User: The target is 4a-hydroxytetrahydrobiopterin dehydratase from Thiotrichaceae: MSAENLDQAWKVSKRPANISRSFQFETYDALRQFLDDLADVSEKAGYYPNLNFTRTQVNVSIESDADELGSREYQFAEQTDALLTQQAA

The starting nanobody, numbered sequentially along its chain, is: QVQLQESGGGLVQAGGSLRLSCAASGNTSGIKEMGWYRQAPGKEREFVAGILRGLKFSADSVKGRFTISRDNAKNTVYLQMNSLKPEDTAVYYCAAIISYRSEGYWGQGTQVTVSS

Computed backbone of the complex, before any changes:
């Protein structure tokens, strides 16, 4: 996984090593389902992102403990994006 | 039935810190999430921070200043509030969610007052 393969909605920073994306939901129920699914992803990966949100928008921020972003962070971002396709009508 | 007992509120100077606690008792086996909301005079109740298993999340307004944590053995969550501002003055409510679609429980609230 590399930054070039990541959805363009993810914002990449190198100081600090961070990738983040905001997710918008039509309803609070959809936001809550996303959080529940993300909790499953986080538990299985052994990594928990920083989350900040208002009403129906959540910002997911993935930070590296190392000096640079690696495949772990990019893979987590991809797994997070995959949760969106589970919500398709 | 779940009972929530809040503690740790009070008066503090701006820039100071407080730690709120919320202990859950009763039939706690079904709790999925615990968290904190607050309501200032004349404002709507707003989300502050929550913890869903190991997933922690917070409102933008407290980003970097408030930290939620959980002691699973005690069914207790904590809200560490640092760098407090007068704008943080509110009644802080603990909430516990059994199912995100059906029901939750609220504490009675604890007053936090930040003086300038």
């Amino acid at each position: 996984m590399s930054a070039e393969n990541l959805d363009q909605a993810w914002k990449v920073s190198k100081r600090p090593a961070n990738i983040s994306r905001s997710f918008q939901f039509e309803t609070y129920d959809a936001l809550r389902q996303f959080l529940d699914d993300l909790a499953d992803v986080s538990e299985k990966a052994g990594y928990y992102p920083n989350l900040n949100f208002t009403r129906t928008q959540v910002n997911v921020s993935i930070e590296s403990d190392a000096d640079e972003l690696g495949s772990r962070e990019y893979q987590f971002a991809e797994q997070t994006d995959a949760l969106l396709t589970q919500q398709a009508a | 039935q779940v009972q929530l007992q809040e503690s740790g509120g009070g008066l503090v100077q701006a820039g100071g810190s407080l730690r709120l606690s919320c202990a859950a008792s009763g039939n706690t086996s079904g709790i999925k999430e615990m968290g904190w909301y607050r309501q200032a005079p004349g404002k709507e109740r707003e989300f502050v921070a929550g913890i869903l298993r190991g997933l922690k999340f917070s409102a933008d307004s407290v980003k970097g200043r408030f930290t939620i944590s959980r002691d699973n053995a005690k069914n207790t969550v904590y809200l560490q509030m640092n760098s407090l501002k007068p704008e943080d003055t509110a009644v802080y409510y603990c909430a516990a969610i059994i199912s995100y679609r059906s029901e939750g429980y609220w504490g009675q609230g604890t007053q936090v007052t930040v003086s300038s």

All structures and binding effects here come from prediction, not laboratory measurement.

In the binder's CDR2, Phe57 rests against the target's Leu35, Leu51 and Phe53. How does F57L rate?

Model: Beneficial, by prediction, so it becomes the running best. Leu57 touches the same three residues, although the binder's Leu52 loses target Ala39, and its Arg53 loses a hydrogen bond to the target's Asp36 backbone. An aliphatic side chain may fit this hydrophobic patch better than a ring.

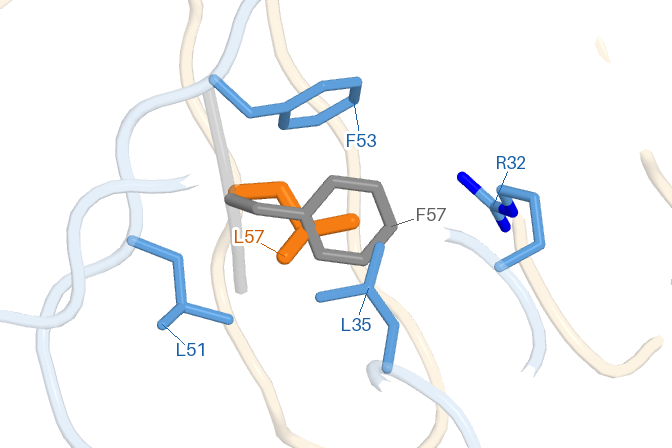
F57L beside target Leu35, Leu51 and Phe53, with the old side chain gray, the new one orange and target residues blue. Throughout, dashed lines are the polar contacts of just the one model drawn; only those that persist from model to model count as bonds in the text.

User: Binder Ala59 only grazes target Asn52 and Phe53. Would A59Y be worth keeping?

Model: Yes, predicted binding improves, and it joins F57L in the running best. Tyr59 lies against target Phe53 and Thr54, probably covering surface that alanine cannot reach. The binder's Leu52 also regains Ala39, and its Ser58 adds a hydrogen bond to the Leu51 backbone.

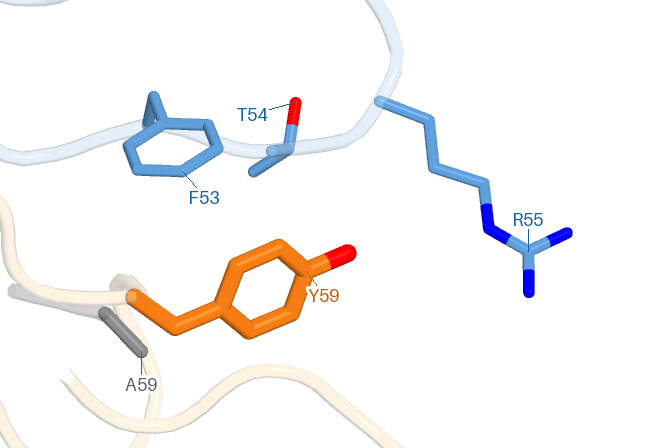
A59Y with target Phe53, Thr54 and Arg55.

User: Binder Leu52 touches target Leu35 and Ala39, Ser58 hydrogen-bonds to Leu51, Asn52 and Phe53, and Tyr100 in CDR3 has no stable partner. What is the impact of L52I, S58F and Y100R together?

Model: Predicted binding strength decreases, so the running best stands. Arg100 gains a salt bridge to target Asp36 and a hydrogen bond to Gln33, but Ile52 loses Leu35, and Phe58 keeps only the backbone pairing with Leu51 and Phe53. This variant alone cannot show which replacement is responsible.

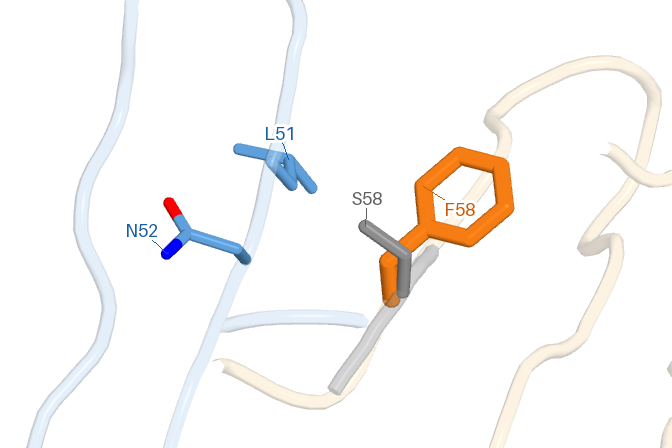
S58F with target Leu51 and Asn52.

User: How would you rate L52I alone, at that binder contact with Leu35 and Ala39?

Model: Harmful, by prediction, and it is dropped. Ile52 holds Leu35 but loses Ala39, and binder Ser58 loses a hydrogen bond to Leu51. Branching closer to the backbone probably keeps isoleucine from spanning both residues on the target's helix.

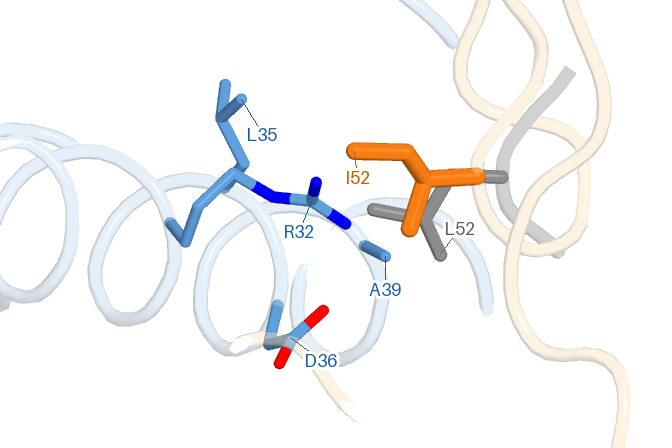
L52I with target Leu35, Asp36 and Ala39.

User: Binder Gly54 in CDR2 just brushes target Tyr48. Is G54L worth adopting?

Model: No, modelled binding declines. Leu54 does settle against Tyr48, so the contacts don't explain the loss. The loop may need a backbone shape that glycine adopts more easily.

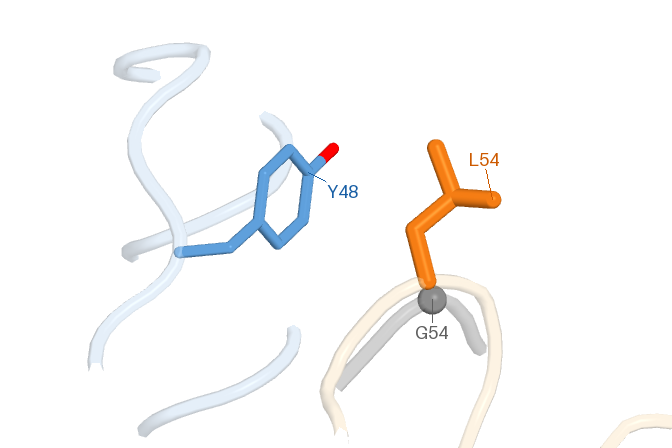
G54L with target Tyr48.

User: Binder Lys32 in CDR1 forms a salt bridge with target Asp36. What happens if K32Y accompanies L52I and Y100R?

Model: Binding is predicted to weaken, and none is kept. Tyr32 touches and hydrogen-bonds to Asp36 but has no charge to pair with it. Arg100 bridges to target Asp37 and Asp40, while Ile52 touches only Ala39. L52I, already unfavorable alone, may explain part of the decline.

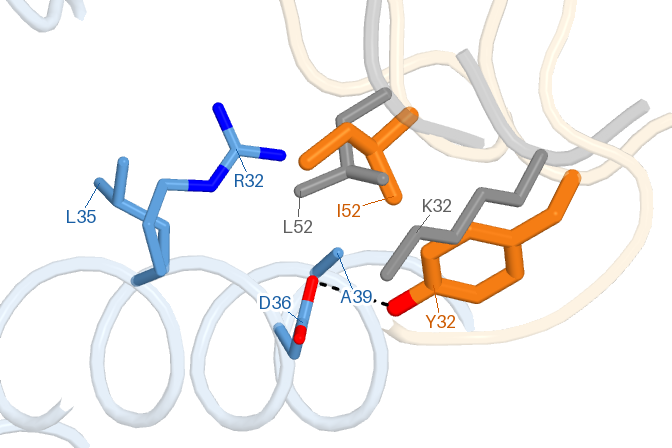
L52I and K32Y with target Leu35, Asp36 and Ala39.

User: How does K32Y rate with G54R, replacing the binder's bridge to Asp36 and its glycine near Tyr48?

Model: Most likely harmful, in the prediction. Arg54 forms a salt bridge with target Glu43 and a hydrogen bond with Tyr48. However, Tyr32 again trades its salt bridge for a hydrogen bond, and binder Ser58 loses a bond to Leu51. Losing glycine may matter, as with G54L, but the effects aren't separated.

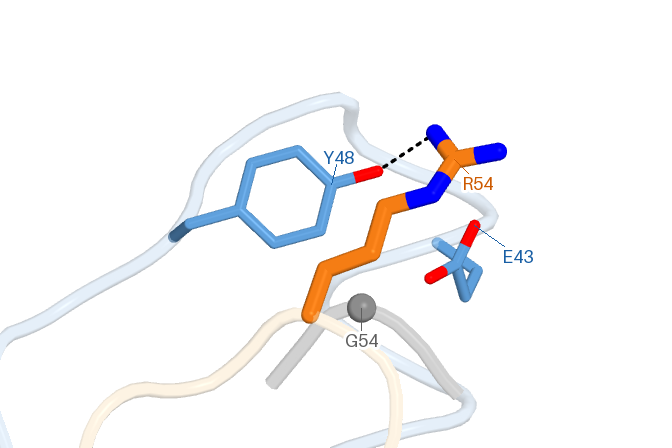
G54R with target Glu43 and Tyr48.

User: Binder Leu57 sits on the hydrophobic patch, and Tyr59 on target Phe53 and Thr54. Would K32Y with the reversions L57F and Y59A be worth keeping?

Model: No, computed binding declines. Phe57 and binder Leu52 both lose target Leu35, Ala59 hardly reaches the target, and Tyr32 hydrogen-bonds to Asp36. Undoing two favorable replacements plausibly accounts for the result, leaving the share of K32Y unknown.

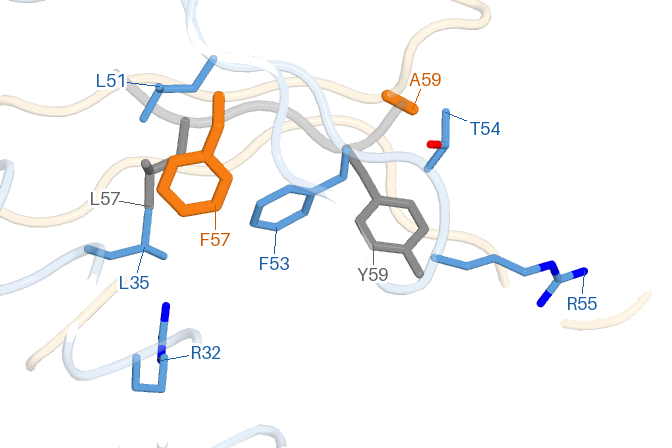
L57F and Y59A with target Leu35, Leu51, Phe53 and Thr54.

User: What does Y100R do alone, given that the binder's Tyr100 lacks a lasting contact?

Model: Predicted binding strength is about the same, so the running best stays. Arg100 touches target Arg32, hydrogen-bonds to Gln33 and bridges to Asp36, while binder Ser58 loses its backbone pairing with Leu51. These may offset each other, and an exposed salt bridge often gains little over contact with water.

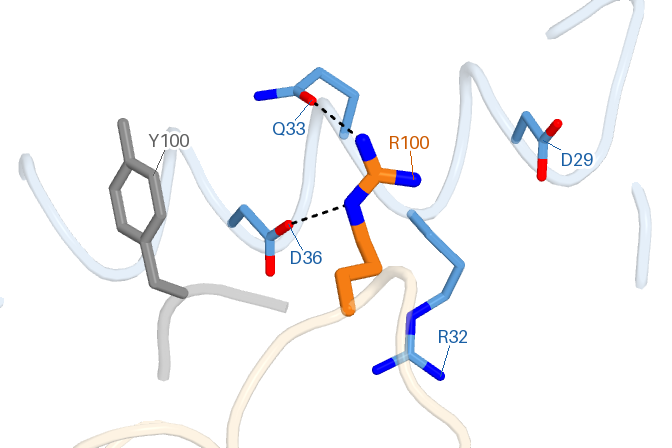
Y100R, with the old binder laid onto the new pose, beside target Arg32, Gln33 and Asp36.

User: Binder Lys56 skims target Leu51, Ser58 bonds along that strand, and Lys32 pairs with Asp36. How do K32Y, K56P and S58Y rate together?

Model: Very harmful, by prediction. Tyr32 scarcely meets Asp36, Pro56 still only skims Leu51, and Tyr58 keeps just the backbone bond to Phe53, although binder Asp60 gains Thr54. Proline at 56 might distort CDR2 and loosen its strand pairing, but no replacement is isolated.

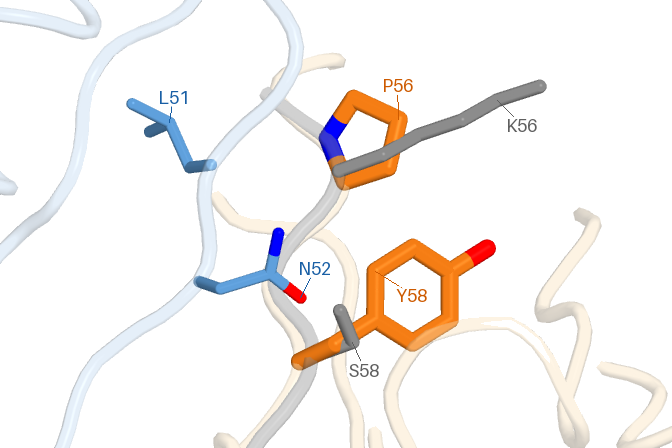
S58Y and K56P with target Leu51 and Asn52.

User: Binder Arg53 forms a salt bridge with target Asp40, while Ser58 and Tyr59 lie along the strand. Should R53L, S58Y and Y59A be adopted?

Model: No, predicted binding declines sharply. The binder has no reliable placement, so new contacts can't be described. Removing the positive charge, the serine hydroxyl and the ring at 59 may weaken several anchors at once.

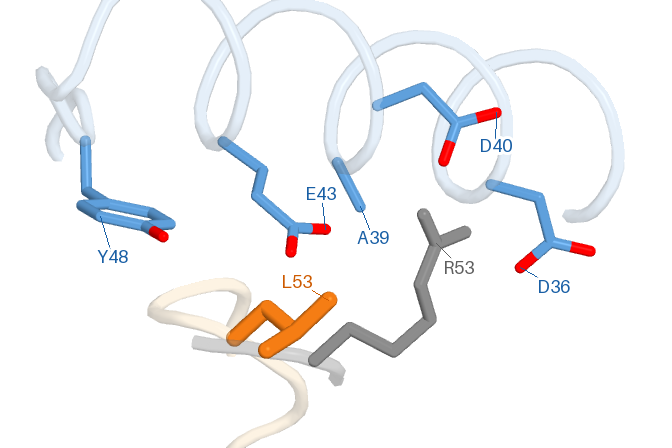
R53L with target Asp36, Asp40 and Glu43.

User: What is the impact of R53I, G54A and Y59D, where the binder meets Asp40, Tyr48 and the Phe53 and Thr54 pair, respectively?

Model: Predicted binding strength falls steeply, again with no trustworthy arrangement of the complex. Both this variant and the previous one remove Arg53 and Tyr59, so either loss could contribute.

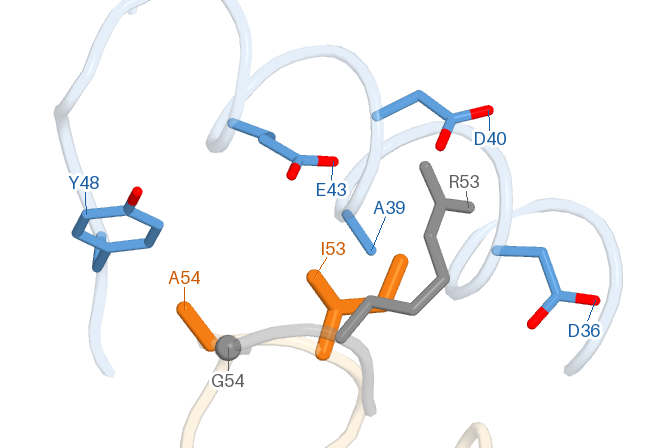
R53I and G54A with target Asp40, Glu43 and Tyr48.

User: The binder's Ile97 and Ile98 in CDR3 make no persistent target contact, unlike Ser58 on the strand. How do S58F, I97K and I98L rate?

Model: Beneficial, by prediction, and all three enter the running best. Phe58 keeps the backbone pairing with Leu51 and Phe53 but gives up serine's other bonds. Lys97 and Leu98 have no steady partners. Elsewhere, binder Asp60 gains target Asn52 and Thr54, and Tyr100 reaches Tyr28. The gain may come from a small repositioning, and no single replacement can be credited.

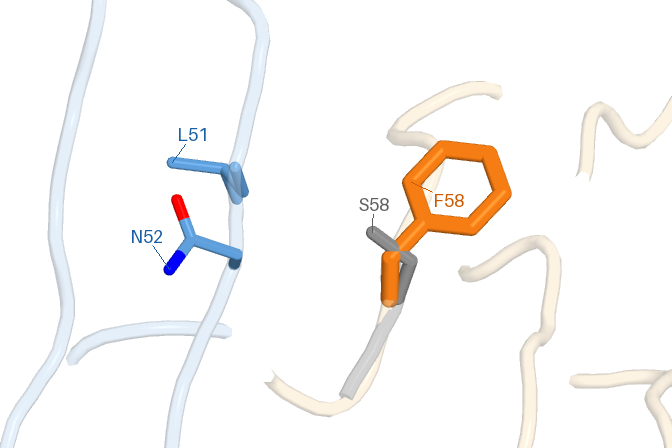
S58F with target Leu51 and Asn52.

User: Binder Leu57 now touches only target Leu35, and Phe58 pairs with the backbone of Leu51 and Phe53. Would L57I with F58P be worth keeping?

Model: Yes, modelled binding improves, making this the running best. Ile57 reaches Leu35, Leu51 and Phe53. Pro58 rests on Leu51 and Asn52 and keeps the Phe53 backbone bond, though binder Asp60 loses its bond to Asn52. Proline has no amide hydrogen for the Leu51 pairing, but packing and rigidity may compensate.

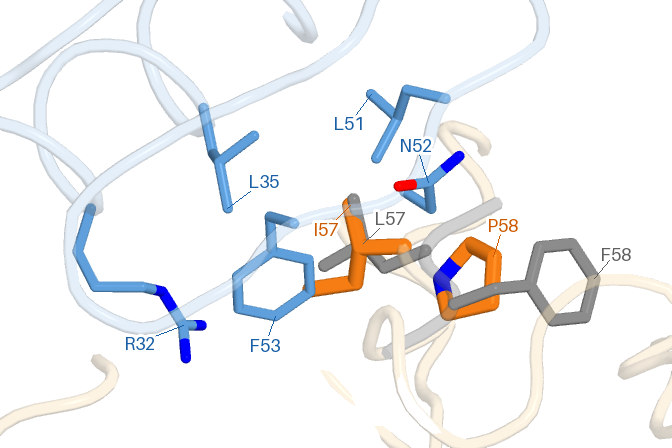
L57I and F58P with target Leu35, Leu51, Asn52 and Phe53.

User: Binder Ile57 covers those three hydrophobic residues, and Arg101 in CDR3 bridges to target Asp29. What do I57V and R101A do?

Model: Predicted binding strength decreases, and neither is kept. The shorter Val57 loses Phe53, and Ala101 loses the salt bridge. Either could be responsible.

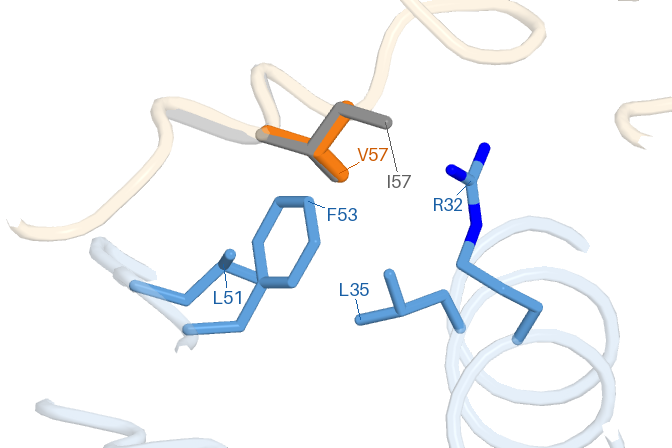
I57V with target Leu35, Leu51 and Phe53.

User: How does I57L rate alone, at that same binder contact with Leu35, Leu51 and Phe53?

Model: Harmful, by prediction, so isoleucine stays. Leu57 touches all three, but neighboring Pro58 loses its backbone bond to Phe53. Isoleucine's preference for an extended backbone may help hold that pairing, at least beside proline.

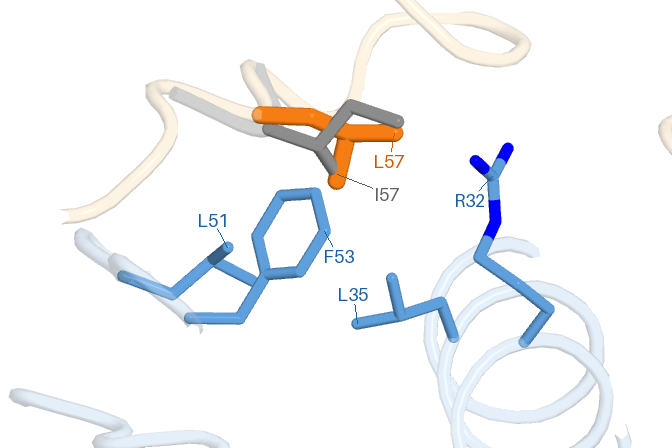
I57L with target Leu35, Leu51 and Phe53.

User: Binder Arg53 still bridges to target Asp40. Is R53M worth adopting?

Model: No, computed binding drops sharply, and the binder has no dependable placement. Methionine is long and flexible but uncharged, which suggests that this acidic stretch of helix needs the positive charge. That fits the leucine and isoleucine variants too.

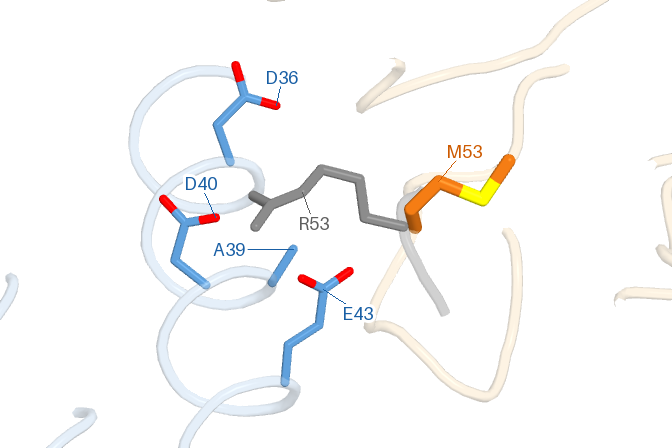
R53M with target Asp36, Asp40 and Glu43.

User: Which design is best overall, and what does this target want?

Model: The best carries F57I, S58P, A59Y, I97K and I98L. It is predicted to bind far better than the start, with a confidently modelled interface: QVQLQESGGGLVQAGGSLRLSCAASGNTSGIKEMGWYRQAPGKEREFVAGILRGLKIPYDSVKGRFTISRDNAKNTVYLQMNSLKPEDTAVYYCAAKLSYRSEGYWGQGTQVTVSS

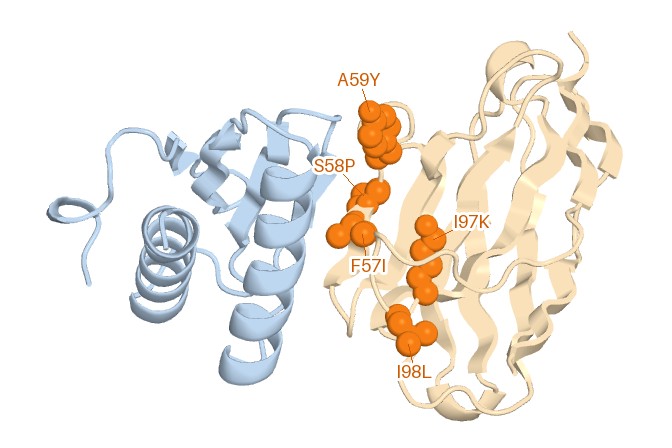
The whole final complex, with the target pale blue, the binder pale orange and side chains that differ from the start as orange spheres.

The predictions favor an interface carried by CDR2. Binder Arg53 supplies a positive charge for target Asp40, while Leu52, Leu55 and Ile57 cover the hydrophobic surface around Leu35, Ala39, Leu51 and Phe53. Position 57 suits a medium aliphatic side chain. Position 58 can do without serine's hydroxyl, with Pro58 and Asp60 making backbone bonds to target Phe53, and an aromatic ring at 59 covers Phe53 and Thr54. At the edge, binder Glu33 pairs with Arg32, Arg101 with Asp29, and Tyr100 rests on Tyr28, though these contributions are less well established.

The predictions disfavor hydrophobic replacements for Arg53 most strongly, along with isoleucine at 52 and bulky side chains at 54. Tyr32 and Pro56 appear only in unfavorable combinations, so the case against them is weaker. Added contacts alone do not ensure better predicted binding.